Editing a 65-residue minibinder against an Rrf2 family transcriptional regulator, step by step

The target is an Rrf2 family transcriptional regulator from a Deltaproteobacteria bacterium; the sequence shown may be one domain of it.

Target: MKLTTKCRYGVRAVLEIAKNYNIRPTSCREIAELQDIPESYLENILIELKRAGLIISVRGAKGGFLLNRSPSSFTMLDIVLVLQKSIVPVDCILNPKKCSKVDSCIARPLWQKMYKVQENVLKSFTTIDLLDNQLADLDCLPI
Starting binder: QRPPKTRREMLIKILEYLIEMYRIVEEAKEKAKEEGISEEEEEEFEEVLAELERDMARVIAKLAQ

Modelled complex:
Amino acid sequence: MKLTTKCRYGVRAVLEIAKNYNIRPTSCREIAELQDIPESYLENILIELKRAGLIISVRGAKGGFLLNRSPSSFTMLDIVLVLQKSIVPVDCILNPKKCSKVDSCIARPLWQKMYKVQENVLKSFTTIDLLDNQLADLDCLPI
Amino acid sequence: QRPPKTRREMLIKILEYLIEMYRIVEEAKEKAKEEGISEEEEEEFEEVLAELERDMARVIAKLAQ
């Protein structure tokens, strides 16, 4: 499995918001500058995260985004399920959209194993785990 | 448990994930070969396995630091 660019940007956005947890909201512009993400693209990601209930917005000159709950209660799975419709591991013969032989009844037990392994690893990383480590470790998640 | 994972613990988790994914893809390749696949389809399995091997090597290198 490989995280989409959208999902990787979403994780980085949540981490920036989480750094200011219980301190202040974090604006879209601040996140875009710190993470080098195009602001219009980031706005779409933040809208999806808000719509899913993972973040809330605060209006005003000092407004921005807050986490809807503690970073210790957020996992990578929570973020991925919102931003990445499928967690299919590869863009190849194992992808249900690309190969009819893999779509046969013999492939289903193998896909169930892959989904479970992916869910388990994504569930194992909380936002706090990611905050307490280097962002370079996100590049080691080829999920 | 509630303590945050260390960098090493995270890298070990990632490595465990890659190893298990490698085994699943390998099993899928062998099962697909039994059902009859083209050379092109087999090459796609091999390319996925090779990428997983490269990913594992990168994680192992970071663990050695």

Every structure and every effect on binding described here is computed from models, and none of it has been tested at the bench.

Step 1 makes three edits to the parent, meaning the best design so far, which here is the starting binder: Thr6Asp, Met10Val and Ile24Lys. Binder Thr6, in the N-terminal loop, only grazes target Asn133. Met10, early in the first helix, lies against target Phe125, Asp129 and Asn133, and Ile24, further along that helix, covers Lys113 and Met114. The triple edit on the target: probable impairment, and a large one. The model no longer places the binder with confidence, so there are no new contacts to read. Ile24Lys puts a positive charge beside target Lys113, which may hurt, but the three edits can't be separated. The parent stays.

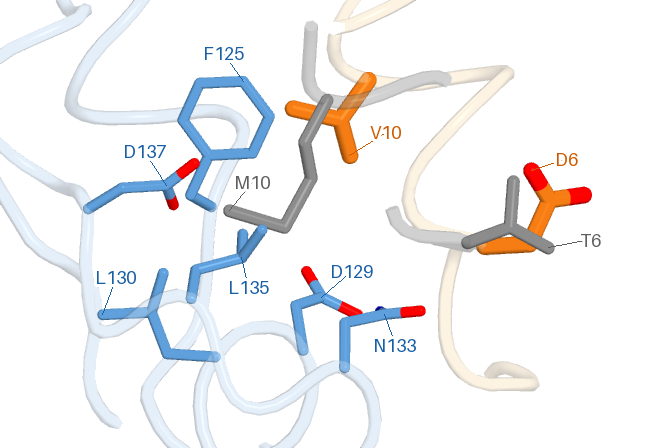
Thr6Asp and Met10Val, old side chains gray and new ones orange, with target Phe125, Asp129, Leu130, Asn133, Leu135 and Asp137 in blue. The close-ups each come from a single predicted structure, whose polar contacts are dashed; the text follows the consensus of the predictions, so the two can differ.

Step 2 is a single edit, Met21Pro, in the middle of the first helix. Met21 rests on target Met114, Val117 and Gln118. The Met21Pro variant shows much reduced predicted binding to the target. Confidence in the docked pose is lost here too. Proline is a poor fit inside a helix, so the likely cause is damage to the helix as well as the missing methionine. The parent is unchanged.

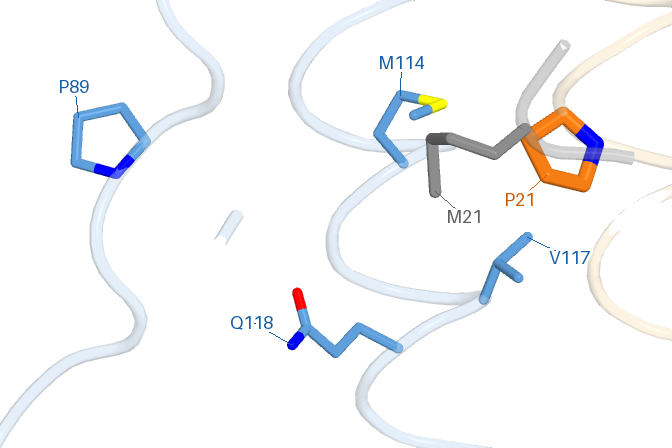
Met21Pro with target Pro89, Met114, Val117 and Gln118.

Step 3 combines Ile14Asp, Tyr17Asn and Lys31Ala, all in the first helix. Ile14 sits against target Phe125, Cys140 and Leu141; Tyr17 covers Val117, Gln118 and Val121; Lys31 lies along Ile106. Evaluated for their effect on binding, these edits get a strongly unfavorable predicted call. Again no trustworthy pose comes back. Ile14Asp and Tyr17Asn both put polar groups where the neighbors are mostly greasy, which probably matters, though no edit is isolated. The parent stays.

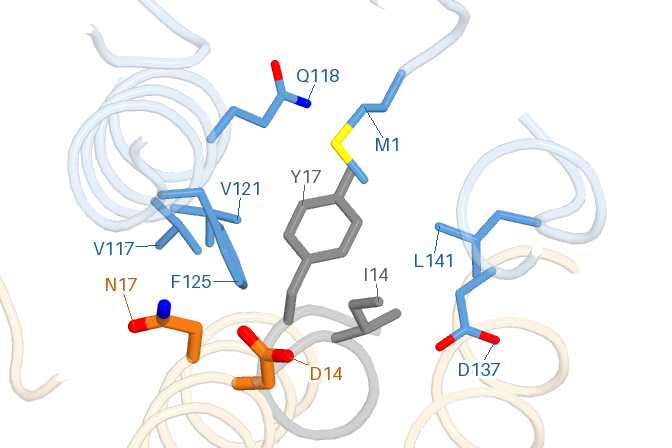
Ile14Asp and Tyr17Asn with target Met1, Val117, Gln118, Val121, Phe125, Asp137 and Leu141.

Step 4 brings Met10Leu, Leu18Phe and Glu35Trp. Met10 has the contacts described in step 1, Leu18 has no steady contact with the target, and Glu35, near the end of the first helix, just brushes Ile106. If the binder is given these three edits, it will likely bind the target worse. Yet the model shows added contacts: Leu10 also reaches Leu135, Phe18 meets Pro142, and Trp35 covers Cys105 and Ile106. Lys5 loses its packing on Phe125, but that alone doesn't clearly explain the result. None of the three is carried forward.

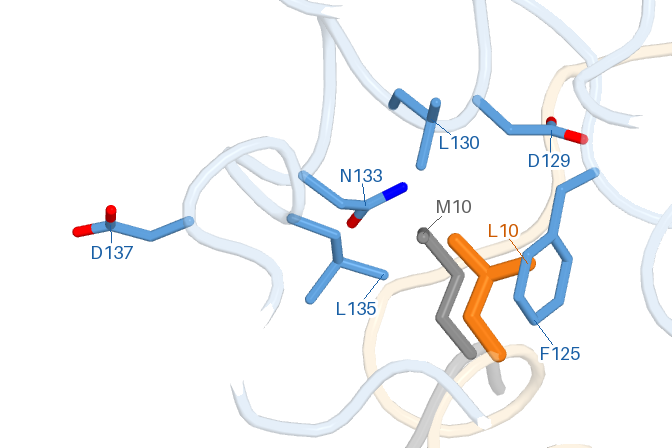
Met10Leu with target Phe125, Asp129, Leu130, Asn133, Leu135 and Asp137.

Step 5 tries Ile14Met, Glu27Gln and Glu35Asp. Ile14 and Glu35 are as before, while Glu27, on the first helix, forms a salt bridge with target Lys113. After these edits, the binder is expected to show a loss in affinity relative to the parent. Met14 keeps the old contacts and adds Pro142, but Gln27 has no charge to pair with Lys113 and merely grazes Leu110. The lost salt bridge is a plausible reason, not a proven one. The parent remains.

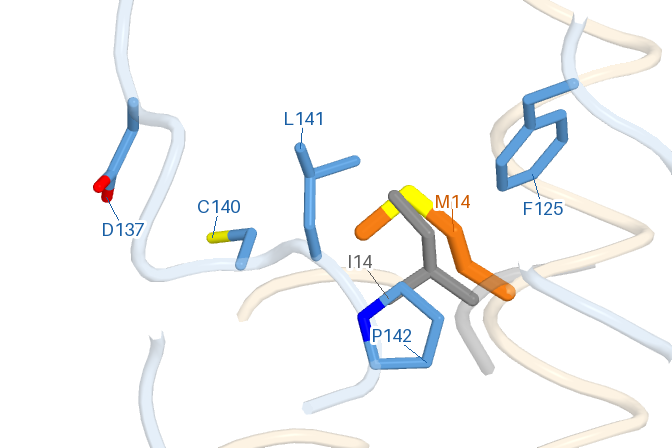
Ile14Met with target Phe125, Asp137, Cys140, Leu141 and Pro142.

Step 6 makes Lys13His, Glu35Asp and Phe45Glu. Lys13, on the first helix, lies against target Phe125, and Phe45, on the second helix, packs against Ile93. This set on the target: probable impairment, again large. His13 still meets Phe125, but Glu45 has no steady contact, and Lys31 drops off Ile106. Swapping an aromatic ring for a charge beside an isoleucine probably costs something, though the edits came together. The parent is kept.

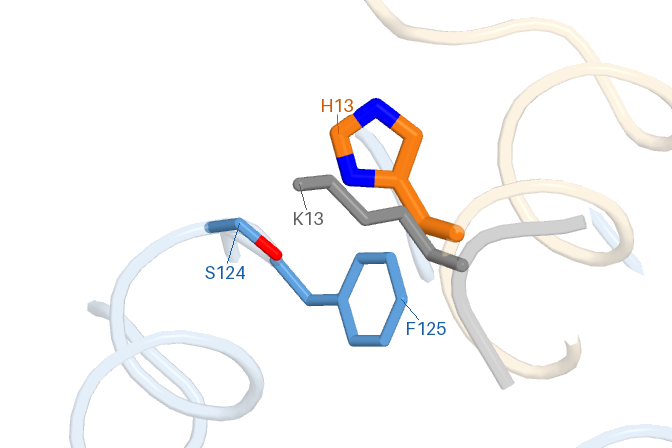
Lys13His with target Ser124 and Phe125.

Step 7 tests Leu18Gly, Glu20Val and Lys62Asn. Leu18 has no steady contact, Glu20 lies against target Val117 from the first helix, and Lys62, near the C-terminal end of the second helix, lightly touches Cys140. The triple variant shows predicted binding that is far weaker than the parent's. The contacts hardly change: Val20 still covers Val117, Asn62 still grazes Cys140, and Met10 even gains Leu135. They don't explain the drop. Glycine tends to loosen helices, so Leu18Gly is one suspect. No edit is kept.

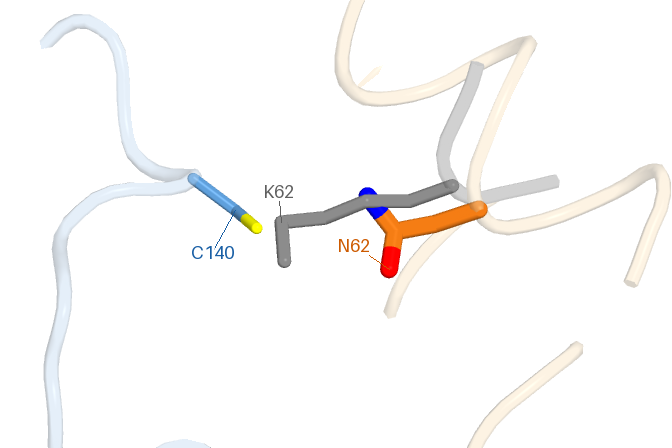
Lys62Asn with target Cys140.

Step 8 is Tyr17Phe alone, which removes only the hydroxyl from the ring that covers target Val117, Gln118 and Val121. Evaluated for its effect on binding to the target, it gets a neutral predicted call. Phe17 keeps all three contacts and adds Ile143. The hydroxyl therefore seems to matter little here, while the ring still fills the site. With no gain to bank, the parent keeps Tyr17.

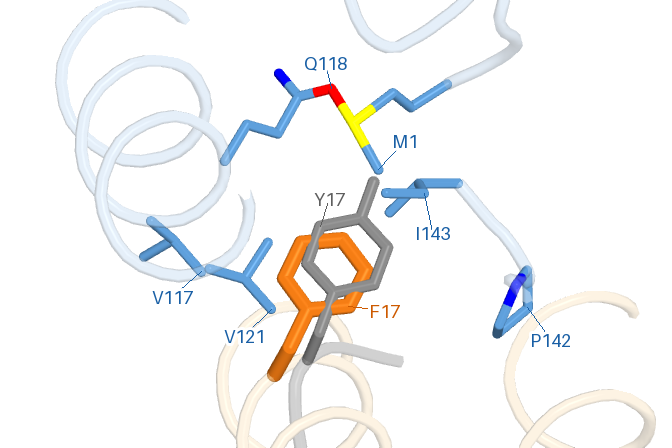
Tyr17Phe with target Met1, Val117, Gln118, Val121, Pro142 and Ile143.

Step 9 is Ile14Pro alone, at the residue that meets target Phe125, Cys140 and Leu141. If the binder is given Ile14Pro, it will likely bind the target much worse. Pro14 still reaches Phe125 and Leu141 but loses Cys140. That is a modest change in contacts for so large a drop, so strain in the helix is the likelier cause. The parent stays.

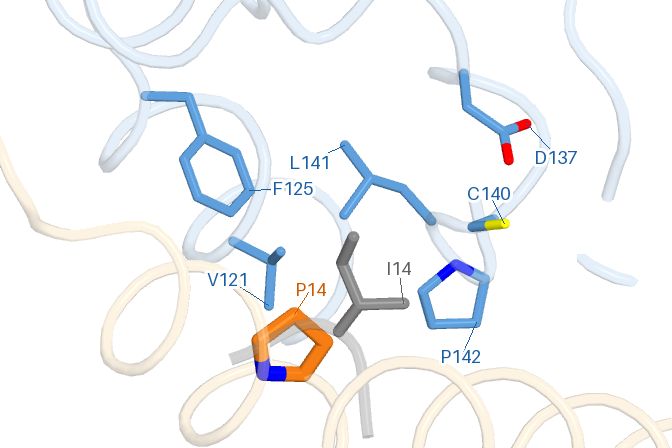
Ile14Pro with target Val121, Phe125, Asp137, Cys140, Leu141 and Pro142.

Step 10 joins Lys5Val, Ile14Leu and Ile24Val. Lys5, in the N-terminal loop, is busy: its side chain forms a salt bridge with target Asp129 and hydrogen-bonds to the backbone of Ser124, it packs on Phe125, and its own backbone hydrogen-bonds to Asp129 and Asn133. After these edits, the binder is predicted to show a large loss in affinity relative to the parent. The pose is no longer confident. Valine can't replace the charge of Lys5, and that is the most drastic chemical change of the three, but the blame can't be assigned for certain. The parent is unchanged.

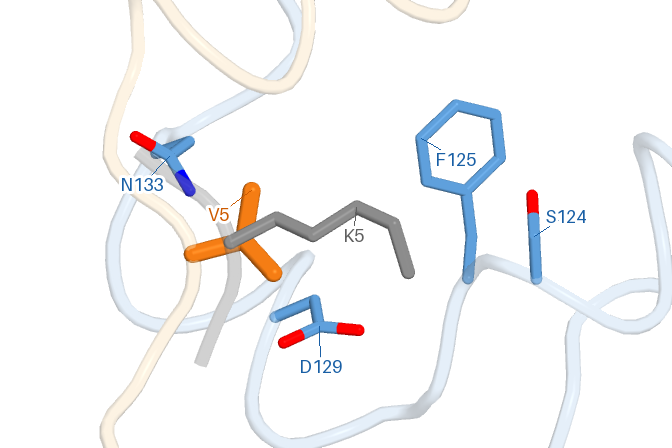
Lys5Val with target Ser124, Phe125, Asp129 and Asn133.

Step 11 is Ile24Met alone, at the position over target Lys113 and Met114. Ile24Met on the target: probable impairment, and a large one. Met24 keeps both contacts and adds Val117, and Val25 gains Leu110. However, the salt bridge from Glu27 to Lys113 disappears, as does the contact between Lys31 and Ile106. The longer side chain may be disturbing its neighbors. Ile24 stays in the parent.

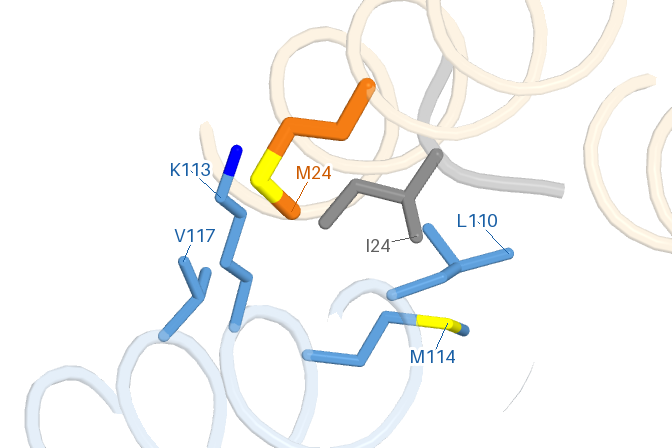
Ile24Met with target Leu110, Lys113, Met114 and Val117.

Step 12 makes Lys31Met, Glu41Phe and Asp55Leu. Lys31 lies on target Ile106; Glu41, at the start of the second helix, brushes Ile93, Cys99 and Lys101; Asp55, further along it, has no steady contact. The triple variant shows reduced predicted binding to the target. On paper it gains: Phe41 meets Val102, Leu55 meets Cys140 and Pro142, and Met31 holds Ile106. The contacts don't account for the loss, and they show that more greasy contact isn't always better. The parent stays.

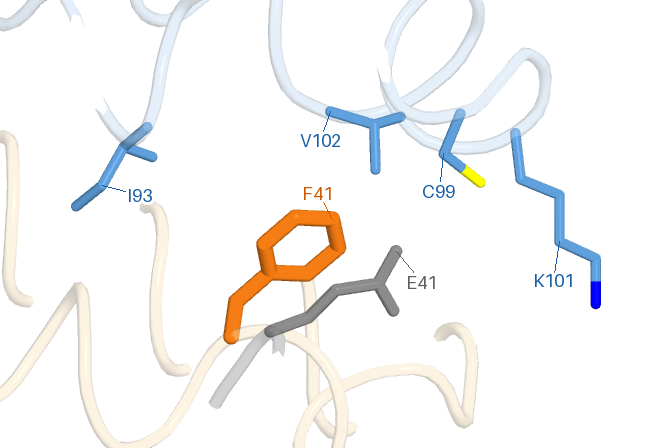
Glu41Phe with target Ile93, Cys99, Lys101 and Val102.

Step 13 returns to position 17 with Tyr17Leu alone, trading the aromatic ring for a smaller aliphatic side chain. Evaluated for its effect on binding to the target, it gets an unfavorable predicted call. Leu17 still touches Val117, Gln118 and Val121 and adds Pro142, which Met21 now meets as well. Since phenylalanine is tolerated here, the ring itself is probably what's missed. Tyr17 stays.

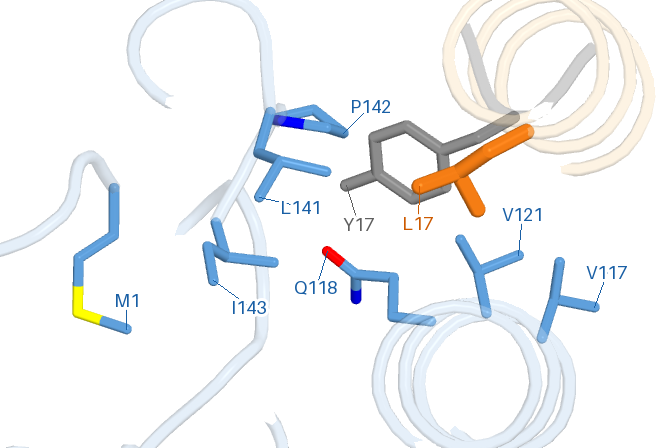
Tyr17Leu with target Met1, Val117, Gln118, Val121, Leu141, Pro142 and Ile143.

Step 14 is Ile24Tyr alone, at the same spot over Lys113 and Met114. If the binder is given Ile24Tyr, it will likely bind the target much worse. Tyr24 meets Lys113 and Val117 but gives up Met114, and the Glu27 salt bridge with Lys113 is lost, as it is with methionine. A bulky ring probably doesn't suit this spot. The parent keeps Ile24.

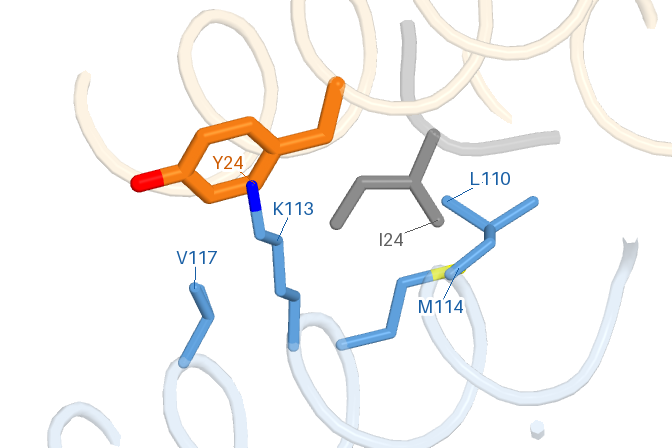
Ile24Tyr with target Leu110, Lys113, Met114 and Val117.

Step 15 combines Pro4Asn, Glu20Pro and Glu35Ser. Pro4, in the N-terminal loop, lies against target Ile128 and Asp132; Glu20 covers Val117; Glu35 only brushes Ile106. After these edits, the binder is predicted to show a large loss in affinity relative to the parent. No confident pose survives. A proline within the first helix is the likeliest culprit, given how it fares alone at positions 14 and 21, but the set doesn't isolate it. The parent stays.

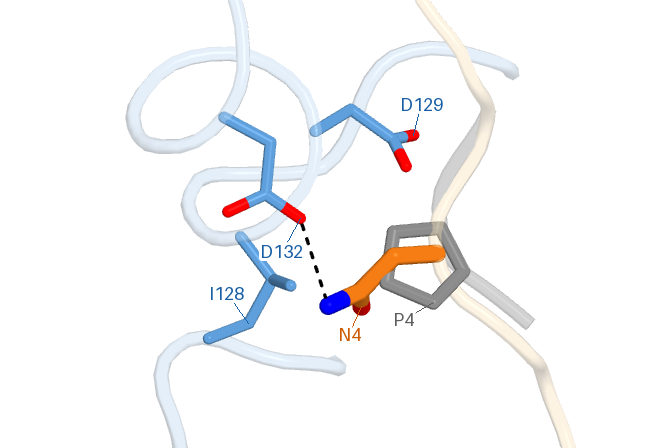
Pro4Asn with target Ile128, Asp129 and Asp132.

Step 16 is Lys62Met alone, at the second-helix residue that lightly touches target Cys140. Lys62Met on the target: probable improvement. Met62 itself makes only slight contact, now with Leu141, but Ile14 gains Pro142 and Ile143, and Val59 gains Pro142. An uncharged, greasy side chain probably sits more easily beside this nonpolar stretch of the target. Lys62Met is carried forward into a new parent.

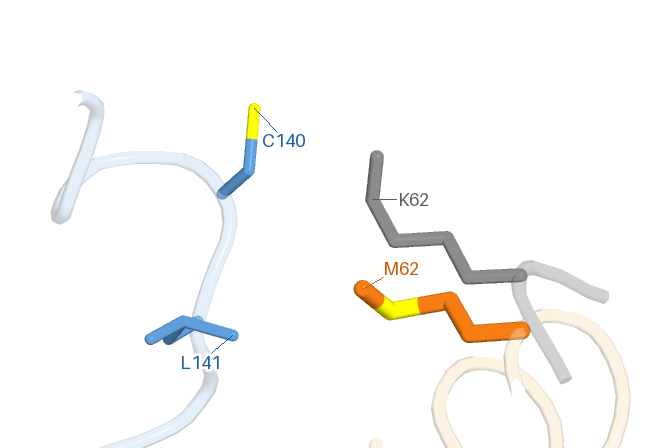
Lys62Met with target Cys140 and Leu141.

Step 17 adds Ala32Gly, Glu41Met and Val48Met to that parent. Ala32, late in the first helix, grazes target Ile106; Glu41 brushes Lys98, Cys99 and Lys101; Val48, on the second helix, packs on Ile93. The triple variant shows improved predicted binding to the target. Met41 now covers Asp103 and Ala107, Met48 covers Trp111 and Met114, and Phe45 shifts from Leu94 to Ile106 and Leu110. Two long, flexible, greasy side chains plausibly help the second helix settle here, though the edits aren't separated and Gly32 still only grazes Ile106. All three are carried forward.

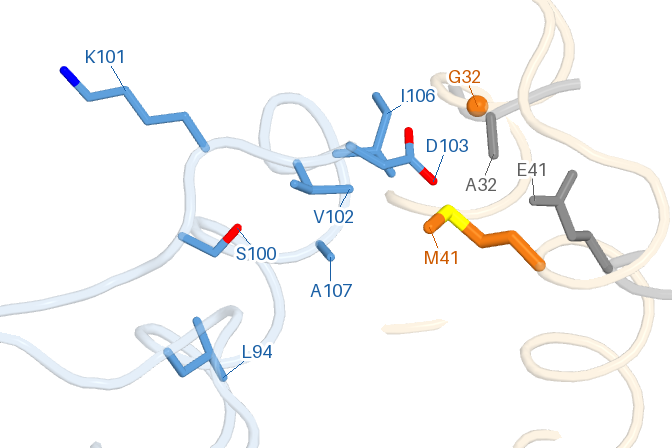
Ala32Gly and Glu41Met with target Leu94, Ser100, Lys101, Val102, Asp103, Ile106 and Ala107.

That makes the step 17 design the overall best, carrying Ala32Gly, Glu41Met, Val48Met and Lys62Met, and it is predicted to bind far better than the starting binder.

Final binder: QRPPKTRREMLIKILEYLIEMYRIVEEAKEKGKEEGISEEMEEEFEEMLAELERDMARVIAMLAQ

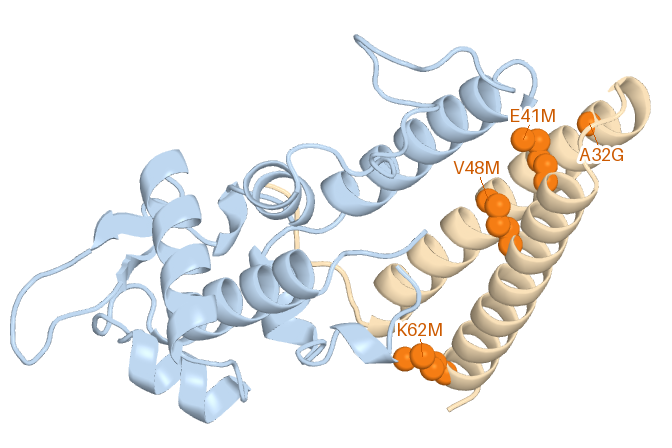
The whole final complex, with the target pale blue, the binder pale orange and the side chains that differ from the start as orange spheres.

So what does this target want? The predictions favor a first helix with a continuous greasy face: Met10 and Ile14 over Phe125 and the Leu141 to Ile143 stretch, an aromatic ring at 17 over Val117 and Val121, Met21 on Met114 and Val117, and Ile24 beside Lys113. Position 24 looks fussy, since methionine and tyrosine each do much worse alone. At 17, phenylalanine matches tyrosine but leucine falls short. At 14, no replacement tried helps, though only proline is tested alone.

In the N-terminal loop, the models favor keeping Lys5, whose positive charge pairs with target Asp129; its one replacement came with other edits, so its own weight is uncertain. On the second helix they favor methionine at 62, and probably at 41 and 48, with Phe45 against Ile106 and Leu110. Phenylalanine at 41 sits in a losing set, so greasiness alone may not be enough there.

What to avoid, on these predictions, is proline inside the first helix and, with less certainty, charged or polar side chains on its greasy face. It also seems wise to be wary of edits that merely add contacts, because several such variants are predicted to bind worse.